Side-chain swaps in a nanobody against lysozyme

The target is lysozyme: MFKPIAILLLVVAGSFARQINNEGLKLIKSFEGFRANFYKDAVGIKTIGYGHACHANDCSHIHPPITEAQGSALLLKDLVSYENCVEKFVHLDDDKFAAMVSFVYNLGCGSLTQSTIGKYLRQHNYRGAAGQFHLWVHAGGKVLQGLVRRRNAERTLFCKSGGC

The starting nanobody, numbered sequentially along its chain, is: EVQVVESGGGLVQPGGSLRLSCAASGFPFHTLIYAYGWYRQAPGNQHERVAIIANRDRTGYPDSVKGRFTISRDNAKNTGYLQMNSLKSEDTAVYYCATALILSKFEAEYYWGQGTQVTVSS

The two are predicted to dock like this:
Amino acid sequence: MFKPIAILLLVVAGSFARQINNEGLKLIKSFEGFRANFYKDAVGIKTIGYGHACHANDCSHIHPPITEAQGSALLLKDLVSYENCVEKFVHLDDDKFAAMVSFVYNLGCGSLTQSTIGKYLRQHNYRGAAGQFHLWVHAGGKVLQGLVRRRNAERTLFCKSGGC
Amino acid sequence: EVQVVESGGGLVQPGGSLRLSCAASGFPFHTLIYAYGWYRQAPGNQHERVAIIANRDRTGYPDSVKGRFTISRDNAKNTGYLQMNSLKSEDTAVYYCATALILSKFEAEYYWGQGTQVTVSS
Repeated sequence: MFKPIAILLLVVAGSFARQINNEGLKLIKSFEGFRANFYKDAVGIKTIGYGHACHANDCSHIHPPITEAQGSALLLKDLVSYENCVEKFVHLDDDKFAAMVSFVYNLGCGSLTQSTIGKYLRQHNYRGAAGQFHLWVHAGGKVLQGLVRRRNAERTLFCKSGGC
Repeated sequence: EVQVVESGGGLVQPGGSLRLSCAASGFPFHTLIYAYGWYRQAPGNQHERVAIIANRDRTGYPDSVKGRFTISRDNAKNTGYLQMNSLKSEDTAVYYCATALILSKFEAEYYWGQGTQVTVSS
């Protein structure tokens, strides 16, 4: 008589955290910018560091001015969910991974999982995926040059290891 | 043309729940809706923001609703949601949705709905 086996063993796989490379981190930092003191973003959310948003009471442990190292630590923690989003969806080389993490950090995970770029990535069509970055440049019904520059930098990183 | 339309309002007893929806349409394809905000106004009171969800799922709530209201969004549908639990008579108001689109680091453009009535009464 067989005992029930193996079903619980499948739960252990896949709990592995992956981090973007240093080039990806520099890219995100360059576009988010650093603020040592609290400020309100464009919609009034209390913010500090490299775009770290505070919920009520979440930032009670933060005493400005913060250092760049403290801001970087907050950013690394904020990136974990986006790193997990990309890795869960598709496995990429380190440069493509970092570019896509920057992309979803800016636009939300749905910009990968529910889009043509995500479809191309799952087909291993990296040239097709690279060709999609330039479409993601609109806000308020307008092309924003800051988004154009960010998408261009992300595409460049995405293609650094080839396949475009 | 851009449209923002609220739905899901109604009459509910104290302690009850409602879910409001905020459907946004008419934006160009690949438009980033930076944030959804829910605001309310009761007769004789000023407008109060009761929830916001911005890019990267950054949320905020005033103390008056914290723990009872939950904002969420579905970017594939360009829709924001407000789940309102443990409703009280003082939650009675017209609820307005606004979408915010970023023009720059510190500047946003807002598009407002027409409002949906929420009434909490025995």

All structures and binding effects here are computed predictions, not laboratory measurements.

Before the nanobody swaps H30A+L103I go on an order sheet, are they predicted to hurt binding? Yes, modelled binding suffers. In the starting design, H30 in the binder's CDR1 loop rests against target L135 and W136, while L103 in CDR3 only grazes the target around A139. Alanine would leave little in place of the histidine ring, but the variant cannot be placed reliably and neither swap is isolated. The start remains the working design.

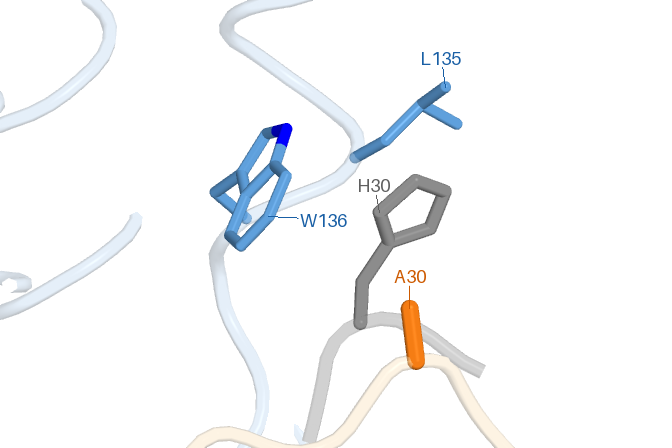
H30A is shown near target L135 and W136, with the old side chain gray, the new one orange and target residues blue. Throughout, dashed lines are the polar contacts of just the one model drawn; the text follows the consensus of the predictions, so the two can differ.

Does F106M+Y110G help or hurt? It hurts predicted binding badly. Binder F106 lies against target Y39, and binder Y110 brushes target A42 and V43. The variant has no dependable docked structure. Losing an aromatic pairing could matter, as could loosening CDR3 with glycine.

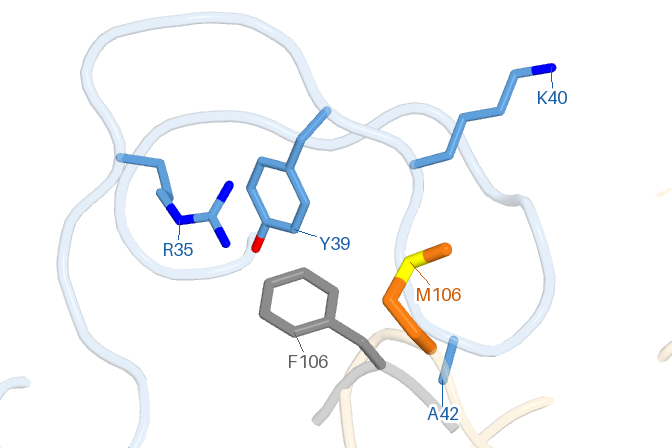
F106M is shown with target R35, Y39, K40 and A42.

Is binding preserved, improved or reduced following P28G+Y110F? Reduced, by prediction. Binder P28 meets target G141, while binder Y110 is peripheral. Glycine removes proline's stiffness and phenylalanine removes a hydroxyl. A floppier CDR1 is a plausible cause, though the new contacts are too uncertain to read.

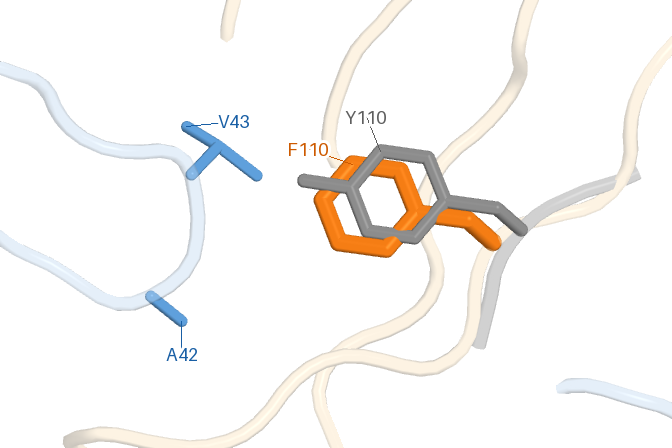
Y110F is shown beside target A42 and V43.

Consider T31D+L32D. Does it raise, lower or preserve binding? It lowers computed binding. Binder T31 skims the target's H138 to G140 stretch, and binder L32 leans on target L107. No trustworthy arrangement emerges for the variant, but adjacent negative charges probably suit this greasy contact poorly.

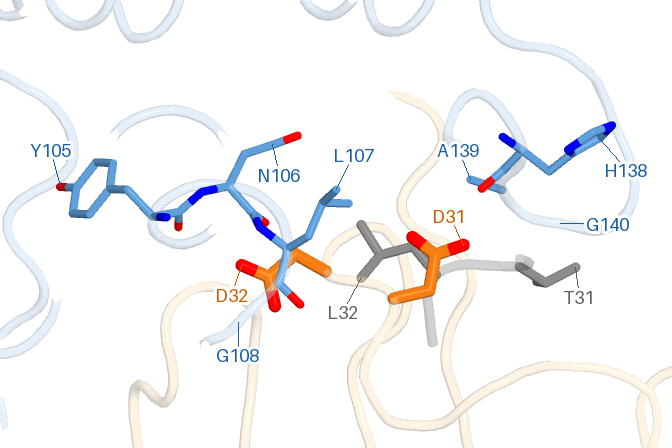
T31D+L32D is overlaid on the earlier design's pose, near target L107 and H138 to G140.

Briefly, what does R58N+Y111F do to binding? Essentially nothing, in the prediction. In the binder's CDR2 loop, R58 forms a salt bridge with target D41 and touches target I45 and A53. Asparagine keeps only the A53 contact, and binder position 111 loses its faint touch on target G140. The salt bridge thus appears dispensable, but the working design is unchanged.

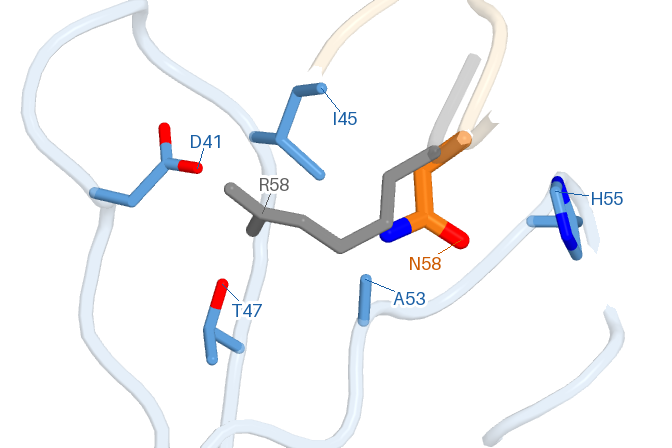
R58N is shown with target D41, I45, A53 and H55.

Which better describes the R56F variant, a stronger binder than the working design or a weaker one? A far weaker one, as modelled. Binder R56 pairs with the charge of target E32 and lies against target Y82 and Y105, with a backbone hydrogen bond to Y82. The variant finds no convincing placement. This lone swap suggests that the site needs arginine's charge and reach, which a ring cannot supply even among tyrosines.

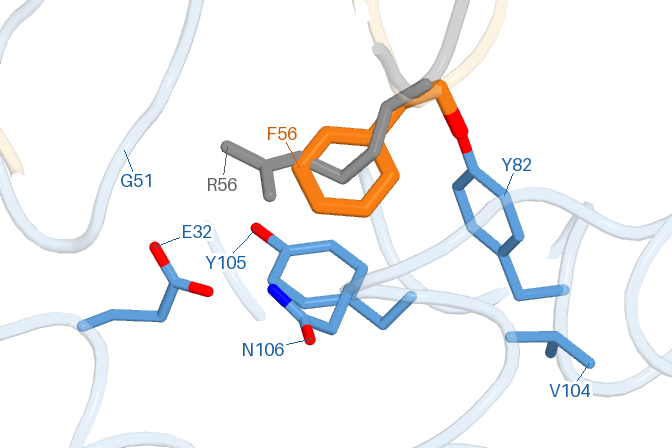
R56F is shown among target E32, Y82 and Y105.

Before ordering F29P+H30N, should we expect it to hurt binding? No, it is predicted to be essentially neutral. Binder position 29 stays marginal, and asparagine at 30 keeps the contacts with target L135 and W136, although binder T59 loses a hydrogen bond to target H55. Histidine itself seems unnecessary at 30. Neither swap is kept from this trial.

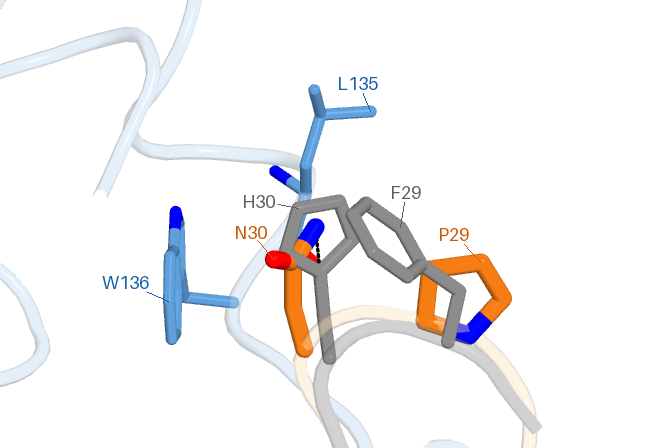
F29P+H30N is shown near target L135 and W136.

Does I52W+F106L help or hurt? It hurts, with a large drop in computed binding. Binder I52 nestles against target V43 and I45, where tryptophan may be too bulky, and leucine at 106 removes the ring facing target Y39. Without a reliable structure for the variant, either explanation remains open.

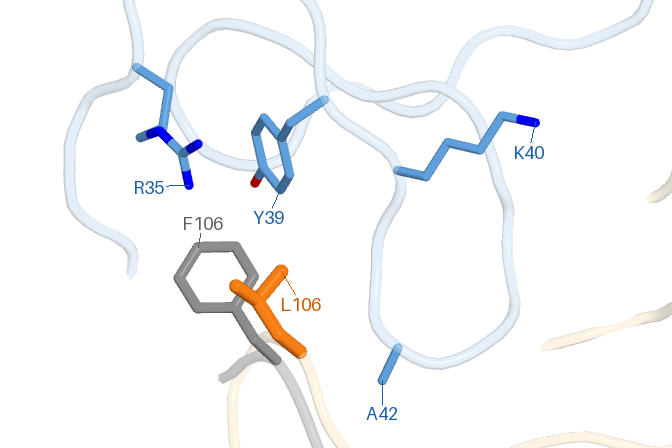
F106L is shown with target R35, Y39, K40 and A42.

Following Y34I+S104L, is binding preserved, improved or reduced? Modelled binding is reduced. Binder Y34 hydrogen-bonds to target D41 and touches target V43, while binder S104 just reaches target A42. Isoleucine lacks both ring and hydroxyl, which may explain the loss, but the variant's placement is uncertain and S104L could contribute.

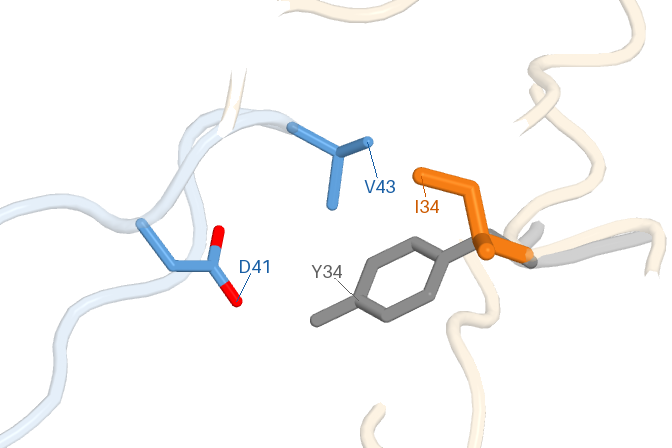
Y34I is shown beside target D41 and V43.

Consider R58V. Does it raise, lower or preserve binding? It raises predicted binding. Valine gives up the salt bridge to target D41, keeps the contacts with target I45 and A53, and adds target H55. Elsewhere, binder L101 loses touch with target G140. A compact nonpolar side chain seems to fit this patch better than long, charged arginine or polar asparagine. R58V enters the working design.

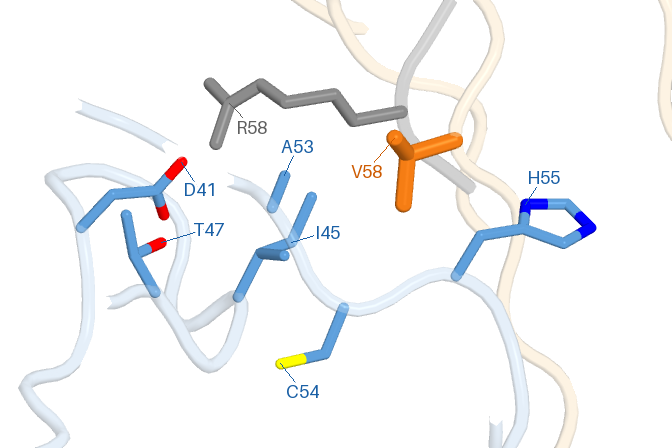
R58V is shown with target D41, I45, A53 and H55.

In brief, how does T59V+G60N affect binding? It improves it, as computed. Binder G60 has no steady partner, whereas asparagine touches target I45, A56 and N57 and hydrogen-bonds to the target backbone at C54, A56 and N57. Binder V59 retains the contacts with target H55 and adds a backbone bond to target A56.

CDR1 also adjusts: L32 gains target Y82 and G108, H30 leaves target L135 and W136, and Y34 trades its bond to target D41 for one to the backbone of target G140. The asparagine's network is an appealing explanation, though this trial does not separate the swaps. Both are carried forward.

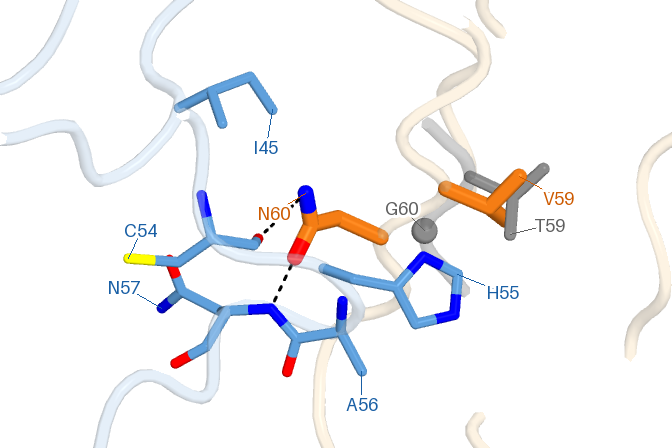
T59V+G60N is shown with target I45 and C54 to N57.

Is the L32F+A108F variant better described as stronger or weaker than the working design? Far weaker, by prediction. Binder position 32 keeps target L107 but exchanges target Y82 and G108 for N106, while binder position 108 stays against target A42. The nanobody shifts: its F29 and H30 gain contacts, but its A54 and N60 leave target I45 and its Y34 loses the bond to target G140. Extra bulk at either position may force the move.

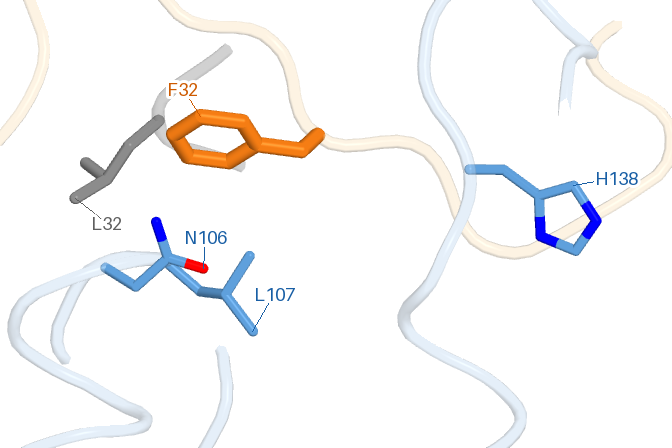
L32F is shown near target N106, L107 and H138, with the old binder overlaid on the new pose.

Before I52E+K105G goes on an order sheet, is it expected to hurt binding? Yes, predicted binding suffers severely. Binder I52 covers target V43, while binder K105 lies along target Y39 and hydrogen-bonds to the target backbone at E32 and A42. The variant cannot be docked with confidence. Glutamate would put charge against a nonpolar surface, and glycine would remove lysine's side-chain contacts, so both are suspect.

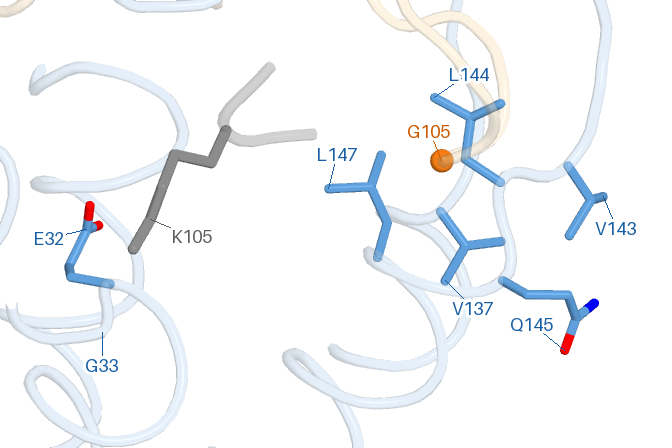
K105G is overlaid on the earlier design's pose, with target residues including E32, V137 and L144.

Does V59K help or hurt? Neither, as computed binding is about the same. Lysine keeps the backbone hydrogen bond to target H55 but loses the snug fit against it and the bond to target A56. Nearby, binder N55 gains target A53, binder A54 leaves target I45, and binder N60 loses its bond to target N57. Position 59 seems tolerant, and valine stays.

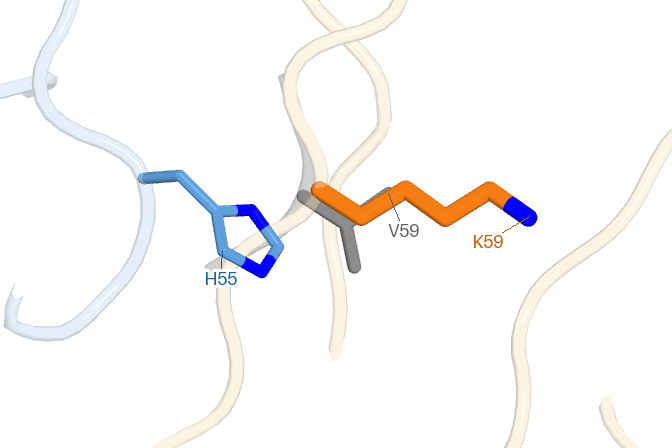
V59K is shown beside target H55.

Is binding preserved, improved or reduced after V58L+E107T? Reduced, in the model. Binder V58 touches target A53 and H55, but leucine touches only H55. Binder V59 loses some of its hold on target H55 and A56, and binder A54 leaves target I45, though similar losses are tolerated with V59K. Binder position 107 grazes target A42 either way. Leucine may be too long for this patch, but E107T cannot be ruled out.

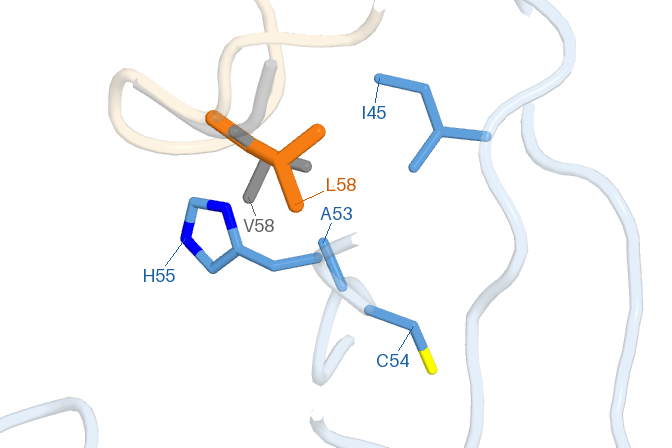
V58L is shown with target I45, A53, C54 and H55.

Consider F29P+L101V. Does it raise, lower or preserve binding? It raises modelled binding. Proline lightly meets target H138, where phenylalanine has no steady contact, and valine keeps target A139 while releasing target L144. Binder H30 regains target L135 and W136, and binder Y34 returns to target V43 while losing its bond to target G140. Binder L32 gives up target Y82 and G108. Proline may settle CDR1, but these mixed changes do not clearly explain the gain, and the earlier trial containing F29P is neutral. Both swaps are kept.

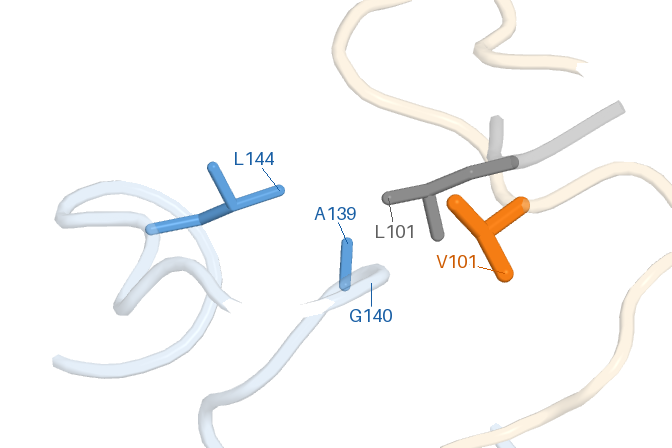
L101V is shown with target A139, G140 and L144.

The best design overall carries F29P+R58V+T59V+G60N+L101V, has a confidently modelled interface and is predicted to bind far better than the start: EVQVVESGGGLVQPGGSLRLSCAASGFPPHTLIYAYGWYRQAPGNQHERVAIIANRDVVNYPDSVKGRFTISRDNAKNTGYLQMNSLKSEDTAVYYCATAVILSKFEAEYYWGQGTQVTVSS

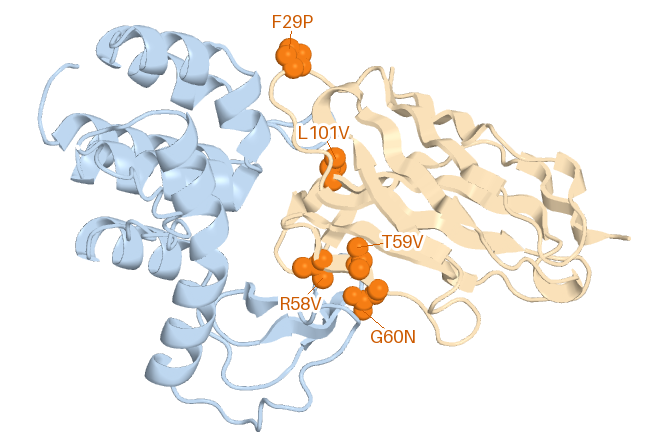
The whole final complex shows the target in pale blue and the binder in pale orange, with side chains that differ from the start as orange spheres.

Against this lysozyme, the predictions favor a well-fitted binder CDR2. The clearest evidence supports arginine at 56, facing target E32, Y82 and Y105, and compact, nonpolar valine at 58, facing target I45 and A53. Paired swaps support asparagine at 60 to hydrogen-bond with the target backbone around C54, while neighboring position 59 accepts valine or lysine.

More tentatively, because these binder positions change only in pairs, the predictions favor prolines at 28 and 29, histidine or asparagine at 30, leucine at 32 against target L107, and tyrosine at 34 and isoleucine at 52 against target V43. In CDR3 they favor valine at 101 by target A139, with lysine at 105 and phenylalanine at 106 by target Y39. They argue against an aromatic replacement for R56, against negative charge or large rings at 32 and 52, and against introducing glycine into the binder's contacting loops.